The starting design is a 93-residue minibinder that lays its first two helices against a largely hydrophobic face of its target, a bifunctional autolysin from Eggerthellaceae (the sequence may be just one domain). No binding measurements stand behind any of this: the structures and outcomes are all computed predictions.

Target: MRDRSQRLHWIETLIGKDRQEARRNNALVIPTDDGDMAIAFSSIVEVVAASRVQPLALLPEQFCGVLFRGNELAPIVDTRAPDTGPGHVVLVEGEGCLLGLQFYGTPYVVDLDETEHALLAIERRPSFPSGTLPLLDIDAVAKALLALD

Starting binder: SSDFLKKLRSKLGDPDNTYLSERQANGLITLLRILTQTEKGRKEAIEVLRELVKDYTKPIKIKRGDKEVEVDPNKLSSDKDFEEIIEKLLSLN

Predicted complex (target, then binder):
């Protein structure tokens, strides 16, 4: 778990990702019920407060609601990490579709070039060896969640 | 719920605009796709589309890429009518 200064750092790094010409291969690591999972900065559209999620009845069980980003509507999946603080949604784009991952707790930033990691096609797969950071394949996640080809 | 449907109409249902933007179309199609994964969600998908077209009197064009679907509110009365349009919208992907 990260302290308050680490939390401010990930916010500042994410805010500046479009302004930096850096060739860093950064990822945001979020808590989930299956452990920490990474999302490449290149897949991230925005991080917003979970209070903006609107519950919607009759969604399939993996979805906890929807979120309007301007006039674009995105389904939201809850990572189901323990509720230990303010909730956030990381909005990502995969297969041309906007979707969100709701998480609680403190995320952090890693440099994927300095971190042992492996691609995870399904966001709920805890099969990786100890010490290997799962990196979500957002296109594969979108295909699975939206039942695309 | 009715609160969501009212918000949906305020965000997407502009009766003076007979063409949804690409962002609006993508969001609508995505919602319809996840709702239609279950039987109970299929009924909600019908209500989503019904609420979207509620104030329109002219056909709406919904385009994704090079394909489009025309939704004519004057031809949508039964649940089957809405189900047919939903299937056409889902085929845009």
């Amino acid at each position: 778990m990260r302290d308050r200064s680490q939390r401010l750092h990930w916010i500042e790094t994410l805010i500046g990702k479009d302004r930096q010409e850096a060739r860093r291969n950064n990822a945001l690591v979020i808590p989930t019920d299956d452990g920490d999972m990474a999302i490449a900065f290149s897949s991230i559209v925005e991080v917003v407060a979970a209070s903006r999620v609107q519950p919607l009845a009759l969604l399939p069980e993996q979805f906890c609601g929807v979120l309007f980003r301007g006039n674009e509507l995105a389904p939201i999946v809850d990572t189901r990490a323990p509720d230990t603080g303010p909730g956030h949604v990381v909005l990502v784009e995969g297969e041309g579709c906007l979707l969100g991952l709701q998480f609680y707790g403190t995320p952090y930033v890693v440099d994927l070039d300095e971190t042992e990691h492996a691609l995870l096609a399904i966001e709920r797969r805890p099969s990786f060896p100890s010490g290997t950071l799962p990196l979500l394949d957002i296109d594969a996640v979108a295909k699975a969640l939206l039942a695309l080809d | 719920s009715s609160d969501f449907l009212k918000k949906l109409r305020s965000k997407l249902g502009d009766p003076d605009n007979t063409y949804l933007s690409e962002r609006q179309a993508n969001g609508l199609i995505t919602l319809l796709r996840i709702l239609t994964q279950t039987e109970k969600g299929r009924k909600e998908a019908i209500e989503v589309l019904r609420e979207l077209v509620k104030d329109y009197t002219k056909p709406i064009k919904i385009k994704r890429g090079d394909k489009e679907v025309e939704v004519d509110p004057n031809k949508l009365s039964s649940d089957k009518d809405f189900e047919e349009i939903i299937e056409k919208l889902l085929s845009l992907n």

On helix 1, Phe4, Lys7, Leu8 and Lys11 gather around the target's Phe68. Helix 2 runs from a salt bridge between Arg23 and target Glu72, across target Leu73, Pro75, Phe63 and Leu59, to the region around target Leu146. Helix 3 leans on target Leu58.

Each mutant is built on the template, meaning the best design so far, and compared with it. All replacements are in the binder. Residues numbered 54 and above belong to the target, except for position 93 at the binder's end, which is Asn in the starting design.

## Leu31Asn and Gln37Asn

Leu31 rests on the target's Leu73, while Gln37 contacts Pro60 and hydrogen bonds to the backbone of Leu145. With both changed to Asn, the predicted effect is strongly negative, and no reliable pose emerges. A polar amide may suit the greasy site poorly, and a shortened residue 37 may fall short of its partner, but the two effects cannot be separated.

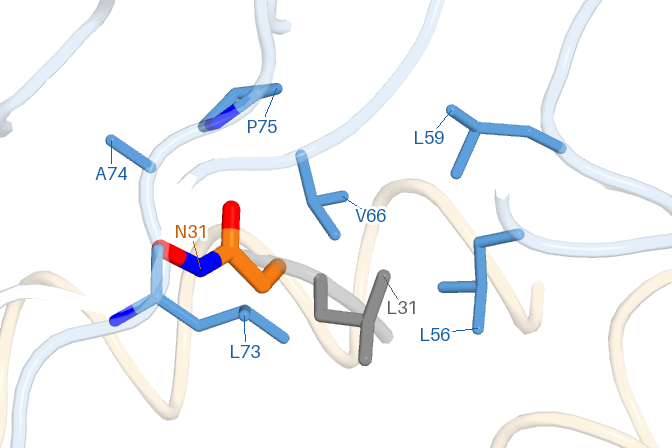
Leu31Asn near target Leu56, Leu59, Val66 and Leu73, with the old side chain gray, the new one orange and the target blue. Only one of the repeated predictions is pictured each time, with dashes for its possible hydrogen bonds; a bond that most other predictions lack is treated as absent in the text.

## Leu12Ala and Asn93Tyr

Leu12 only grazes target Asn71, and the binder's Asn93 only grazes Leu148. This mutant is far inferior by the score. Tyr93 gains contact with Cys97 and Leu148, but Ala12 holds nothing steadily and Phe4 loses Leu73. Perhaps Leu12 helps position helix 1, or the large terminal ring disturbs the fit.

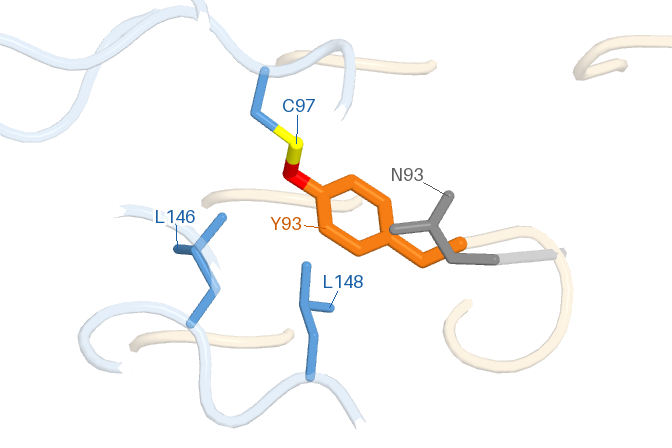
Asn93Tyr beside target Cys97, Leu146 and Leu148.

## Lys7Arg

Lys7 lies against the target's Gln54 and Phe68. Replacing it with Arg is predicted to be harmless, with no real gain, so the template stays. Arg keeps both contacts and adds a hydrogen bond to Gln54. That bond may be worth little if it merely replaces bonds to water.

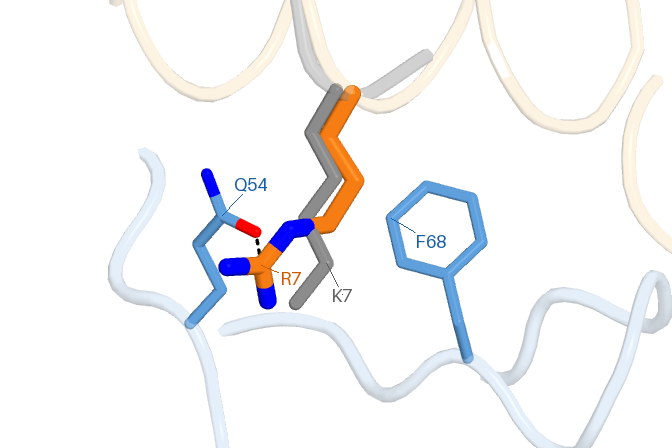
Lys7Arg with target Gln54 and Phe68.

## Leu31Ala

Here Leu31, the partner of target Leu73, is changed alone. Predicted binding is much weaker, and the model cannot place the binder with confidence. Ala suits a helix well, so the likely problem is the missing hydrophobic bulk: a methyl group cannot fill the space of a leucine side chain.

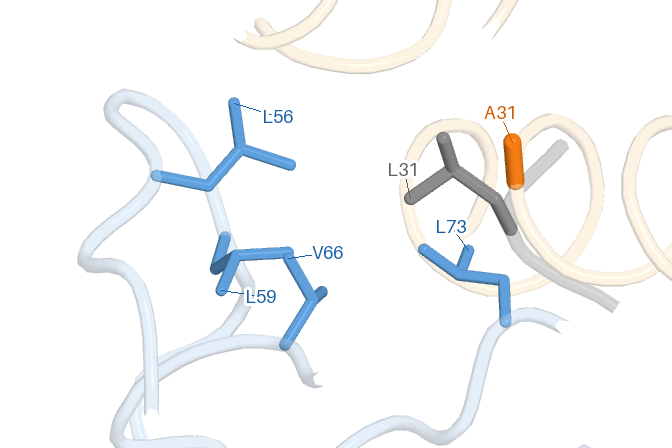
Leu31Ala among target Leu56, Leu59, Val66 and Leu73.

## Phe4Leu and Leu12Phe

Phe4 spans the target's Leu56, Val66, Phe68 and Leu73, whereas Leu12 just brushes Asn71. The pair of replacements is predicted to be harmful. Leu4 keeps only Leu56 and Phe68, and Phe12 makes no more contact than Leu did. Poorer coverage at position 4 is a plausible cause, although Phe12 may contribute.

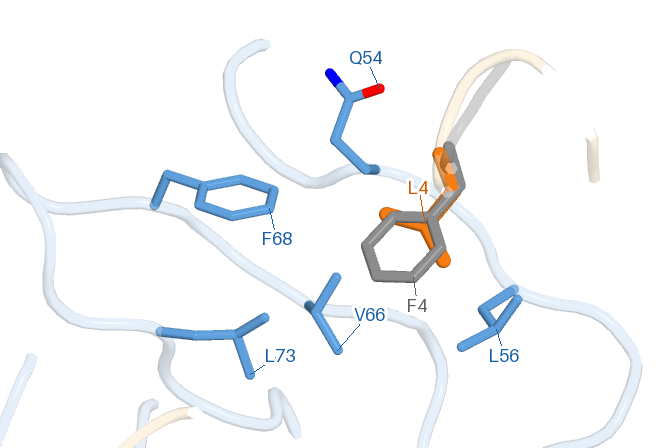
Phe4Leu against target Gln54, Leu56, Val66, Phe68 and Leu73.

## Lys7Asn and Arg33Phe

Lys7 touches Gln54 and Phe68, and Arg33 lies along the target's Leu146 and Leu148. This mutant is superior by the score and becomes the template.

Asn7 hydrogen bonds to Gln54 and still meets Phe68, while Phe33 settles on Leu146 and Ala147. Elsewhere, Asn26 gains a hydrogen bond to the backbone of Gly96, Gln37 loses its hold on Pro60 and Leu145, and Glu44 leaves Leu58. An aromatic ring plausibly suits the nonpolar surface around Leu146 better than a charged group, but this comparison cannot divide the credit.

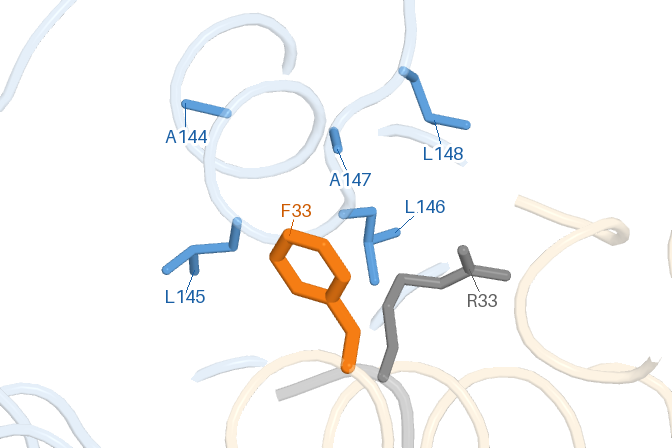
Arg33Phe beside the target stretch from Ala144 to Leu148.

## Leu31Ala with Asn7 and Phe33 in place

In the new template, Leu31 contacts both Leu56 and Leu73. The predicted effect of trimming it to Ala is strongly negative, and again no trustworthy pose is found. The same result in both backgrounds suggests that this leucine is an anchor.

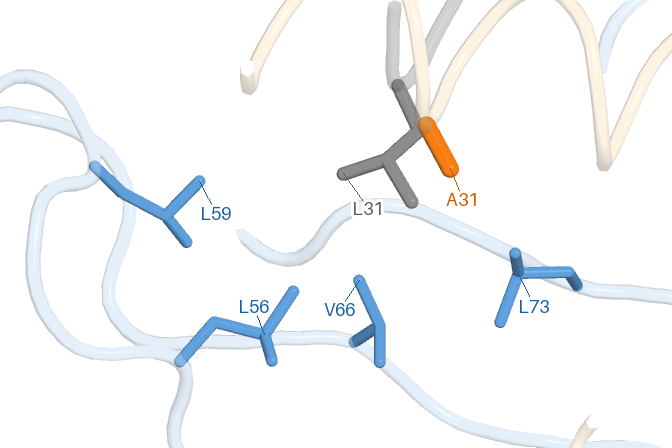
Leu31Ala with target Leu56, Leu59, Val66 and Leu73.

## Phe4Tyr and Thr30Ser

Phe4 covers Leu56, Val66, Phe68 and Leu73, and Thr30 sits between the target's Pro75 and Leu146. Predicted binding is stronger, and both replacements enter the template.

Tyr4 now lies on Gln54, Leu56 and Val66, and Ser30 touches only Leu146. New contacts appear between Leu12 and Phe68, Ile34 and Leu59, and Glu44 and Leu58. Dropping the threonine methyl may let the helices settle more closely, or the shifted ring may do so.

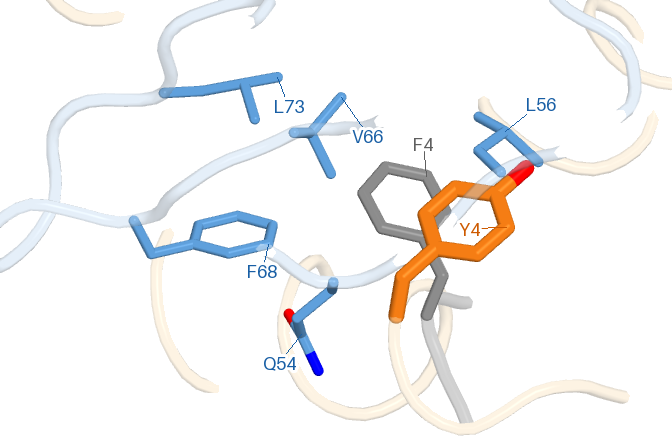
Phe4Tyr with target Gln54, Leu56, Val66, Phe68 and Leu73.

## Tyr4Phe and Gly27Thr

Tyr4 contacts Gln54, Leu56 and Val66, while Gly27 makes only glancing contact with Leu73. The mutant is far inferior by the score and has no dependable pose. Since earlier templates accommodate Phe4, suspicion falls on Thr27. Its branched side chain may prop helix 2 away from the target, though it is not tested alone.

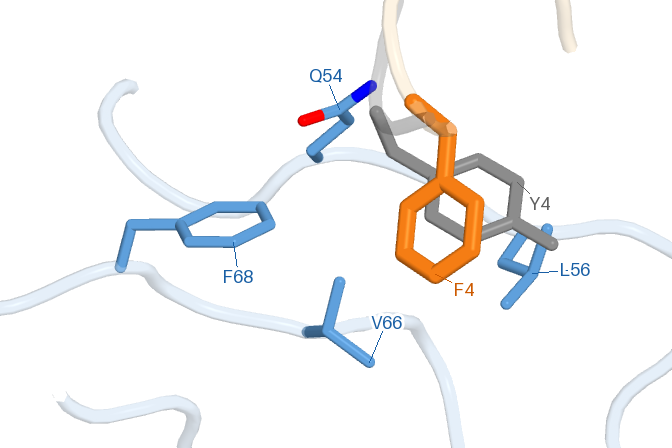
Tyr4Phe near target Gln54, Leu56, Val66 and Phe68.

## Asn93His

The binder's Asn93 now hydrogen bonds to the backbone of both Leu146 and Ala147. His in its place is predicted to be very harmful. It keeps the bond to Leu146 and leans on Leu146 and Leu148, but loses the bond to Ala147. A compact amide probably matches this stretch of backbone better than a ring, which also fits the earlier Tyr93 mutant.

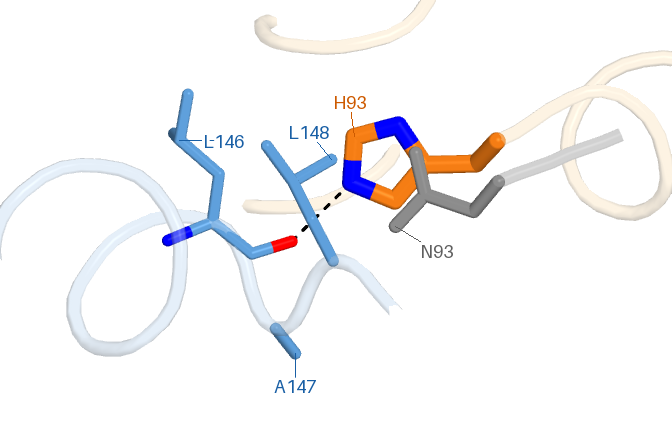
Asn93His beside target Leu146, Ala147 and Leu148.

## Tyr4Phe and Asn7Lys

Tyr4 sits on Gln54, Leu56 and Val66, and Asn7 bonds to Gln54 while touching Phe68. With both starting residues restored, predicted binding is essentially unchanged, and the template keeps Tyr4 and Asn7.

Phe4 contacts Leu56, Val66 and Phe68, and Lys7 contacts Gln54 and Phe68. Leu12 lets go of Phe68, and Ile34 of Leu59. Because undoing both replacements costs so little, the earlier gains may owe more to Ser30 and Phe33.

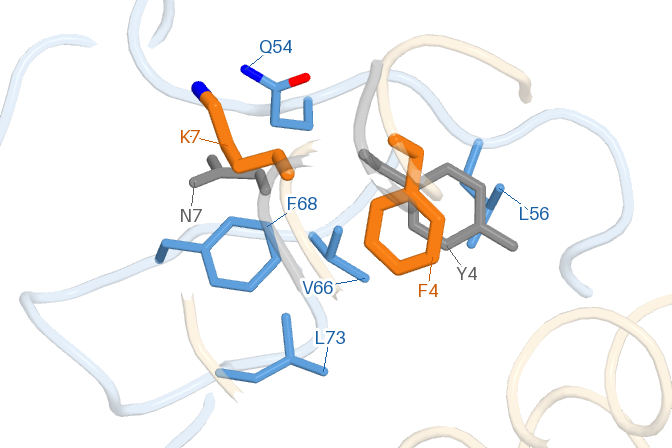
Tyr4Phe and Asn7Lys, with target Gln54, Leu56, Val66, Phe68 and Leu73.

## Ile34Leu

Ile34 occupies a hydrophobic patch formed by the target's Leu59, Pro60, Phe63, Pro75 and Leu146. The predicted effect of Leu here is positive, so this mutant becomes the template.

Leu34 keeps all those partners except Leu59. Meanwhile, Leu35 gains Leu58, and Thr38 forms a hydrogen bond to the backbone of Leu58. Leu has about the same volume as Ile but branches farther from the backbone, which probably lets the end of helix 2 seat better.

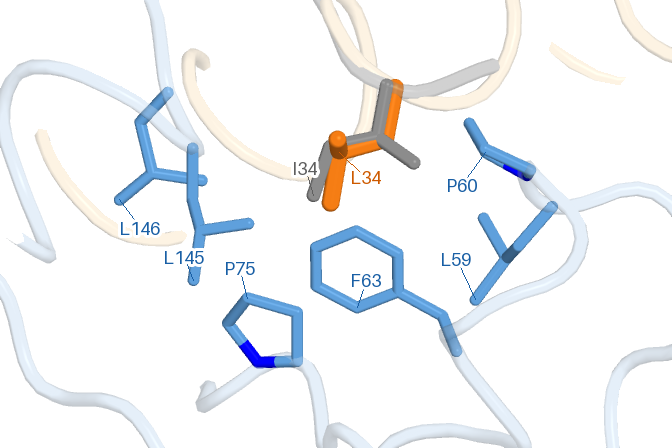
Ile34Leu among target Leu59, Pro60, Phe63, Pro75, Leu145 and Leu146.

## Asn26Ser and Leu28His

Asn26 hydrogen bonds to the backbone of Gly96 and rests on Cys97, while Leu28 scarcely meets Leu73. Predicted binding is much weaker for this pair. Ser26 only skims Gly96 and Cys97, and His28 remains marginal. Leu12 also loses Phe68, and the binder's Asn93 trades its Ala147 bond for contact with Leu148. Ser may be too short to reach the backbone, and His28 could also unsettle the binder's own packing.

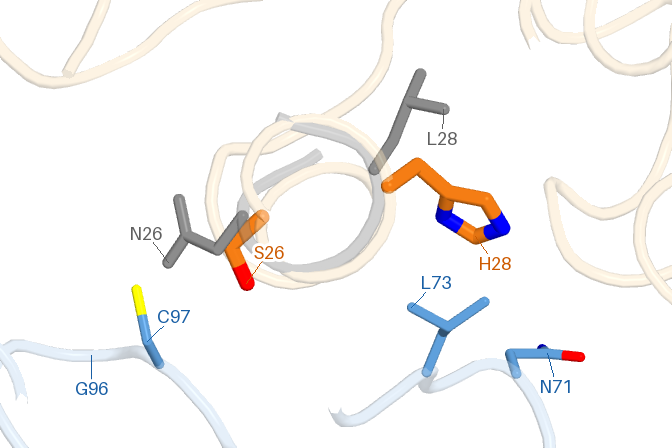
Asn26Ser and Leu28His near target Asn71, Leu73, Gly96 and Cys97.

## Asn26Tyr and Leu31Asn

These replacements alter Asn26, bonded to Gly96 and touching Cys97, and Leu31, resting on Leu73. The combination is predicted to be very harmful. Tyr26 lies against Gly96 and Cys97 without the hydrogen bond. Asn31 still touches Leu73, but presumably makes a poor partner for a hydrocarbon. Tyr4 also shifts from Gln54 to Phe68, which Leu12 leaves. Either replacement could account for the loss.

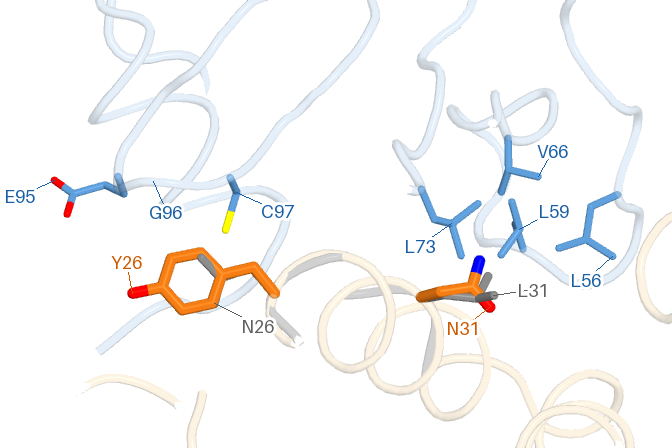
Asn26Tyr and Leu31Asn with target Leu56, Leu59, Val66, Leu73, Gly96 and Cys97.

## Gly27Asn

Gly27 has no side chain and hardly touches Leu73. The Asn mutant is inferior by the score. Asn27 does hydrogen bond to the backbone of Leu73 and Leu98, and it contacts both residues and Cys97. Leu12 also gains Leu73. However, Thr38 loses its bond to Leu58, and Arg23, now touching target Glu93, comes close to the like-charged Arg69. A side chain here probably displaces helix 2, at a cost the new bonds do not repay.

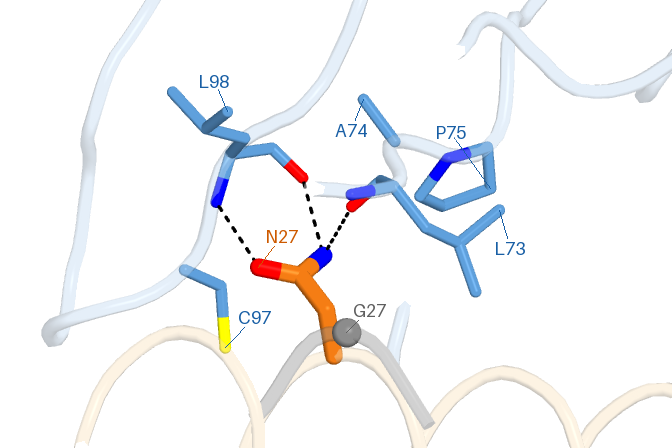
Gly27Asn with target Leu73, Ala74, Pro75, Cys97 and Leu98.

## Tyr4Asn

Tyr4 spreads over Gln54, Leu56 and Val66. With Asn there, the predicted effect is strongly negative. Only a hydrogen bond from its backbone to Gln54 remains. Asn7 loses Phe68, Thr38 loses its Leu58 bond, and Arg23 approaches Arg69. Taken with the Phe and Leu variants, this suggests that the site needs a broad aromatic surface.

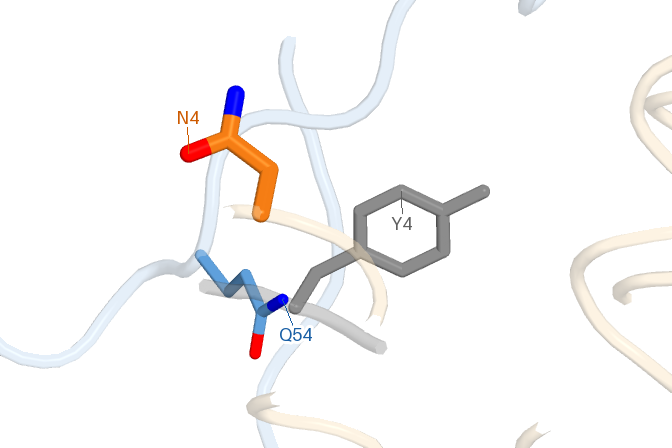
Tyr4Asn beside target Gln54, with the old binder laid onto the new pose.

## Asp3Glu

Asp3 is at the edge of the interface, just brushing Gln54. The predicted effect of Glu is neutral, and the template is retained. Glu3 makes the same faint contact, so an extra methylene with the same charge seems to matter little here.

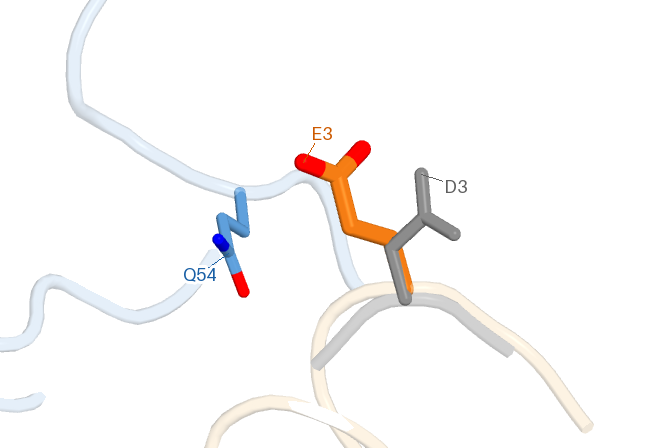
Asp3Glu near target Gln54.

## Gln24Asn and Leu34Phe

Gln24 lies on the target's Asn71, and Leu34 fits among Pro60, Phe63, Pro75 and Leu146. This mutant is far inferior by the score, and its placement becomes too uncertain to read contacts from. Phe may overfill a site that accepts Ile and Leu, although shortening residue 24 could share the blame.

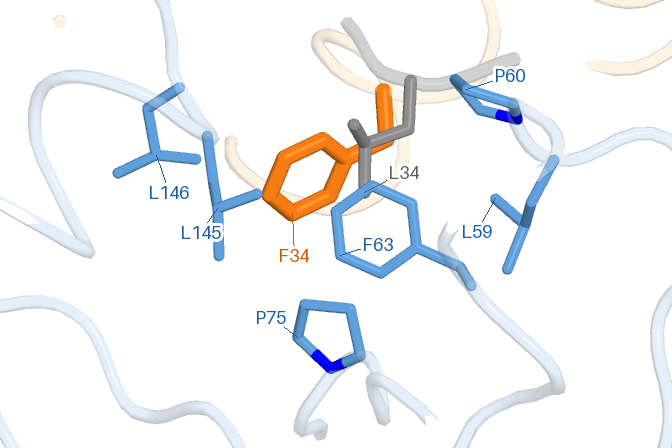
Leu34Phe among target Leu59, Pro60, Phe63, Pro75, Leu145 and Leu146.

## What the target wants

The best design overall is the Ile34Leu mutant, which also carries Phe4Tyr, Lys7Asn, Thr30Ser and Arg33Phe. It is far superior to the start by the score, and its interface is predicted with confidence.

Final binder: SSDYLKNLRSKLGDPDNTYLSERQANGLISLLFLLTQTEKGRKEAIEVLRELVKDYTKPIKIKRGDKEVEVDPNKLSSDKDFEEIIEKLLSLN

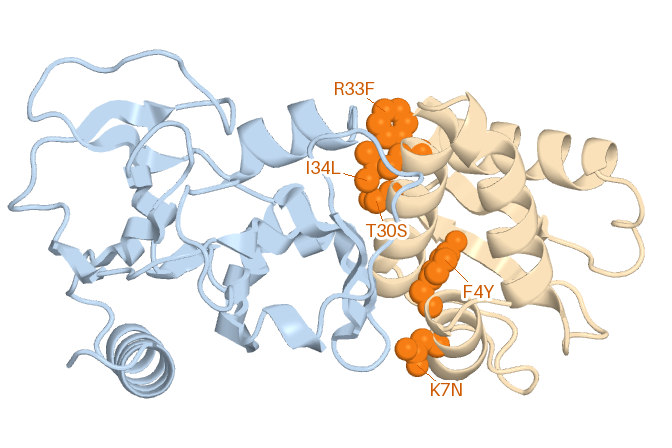
The final complex, with the target pale blue, the binder pale orange and the side chains that differ from the start as orange spheres.

The predictions favor closely fitted hydrophobic anchors: Leu31 on target Leu73, Leu34 among Pro60, Phe63, Pro75 and Leu146, and an aromatic Phe or Tyr at position 4 over Leu56 and Val66. They also favor Ser30 and Phe33 beside Leu146, though neither is tested alone.

Around those anchors, the favored design reaches the target's backbone with small polar side chains: Asn26 to Gly96, Thr38 to Leu58, and the terminal Asn93 to Leu146 and Ala147. Its Arg23 forms a salt bridge with target Glu93. Positions 3 and 7 appear tolerant of the polar residues tried.

The predictions argue against small or polar residues at 31, loss of the ring at 4, a side chain at 27 and a ring at 93. With less certainty, they also disfavor extra bulk at 34 and giving up Asn26. Added contacts seem to help only when the helices stay well seated on the hydrophobic face.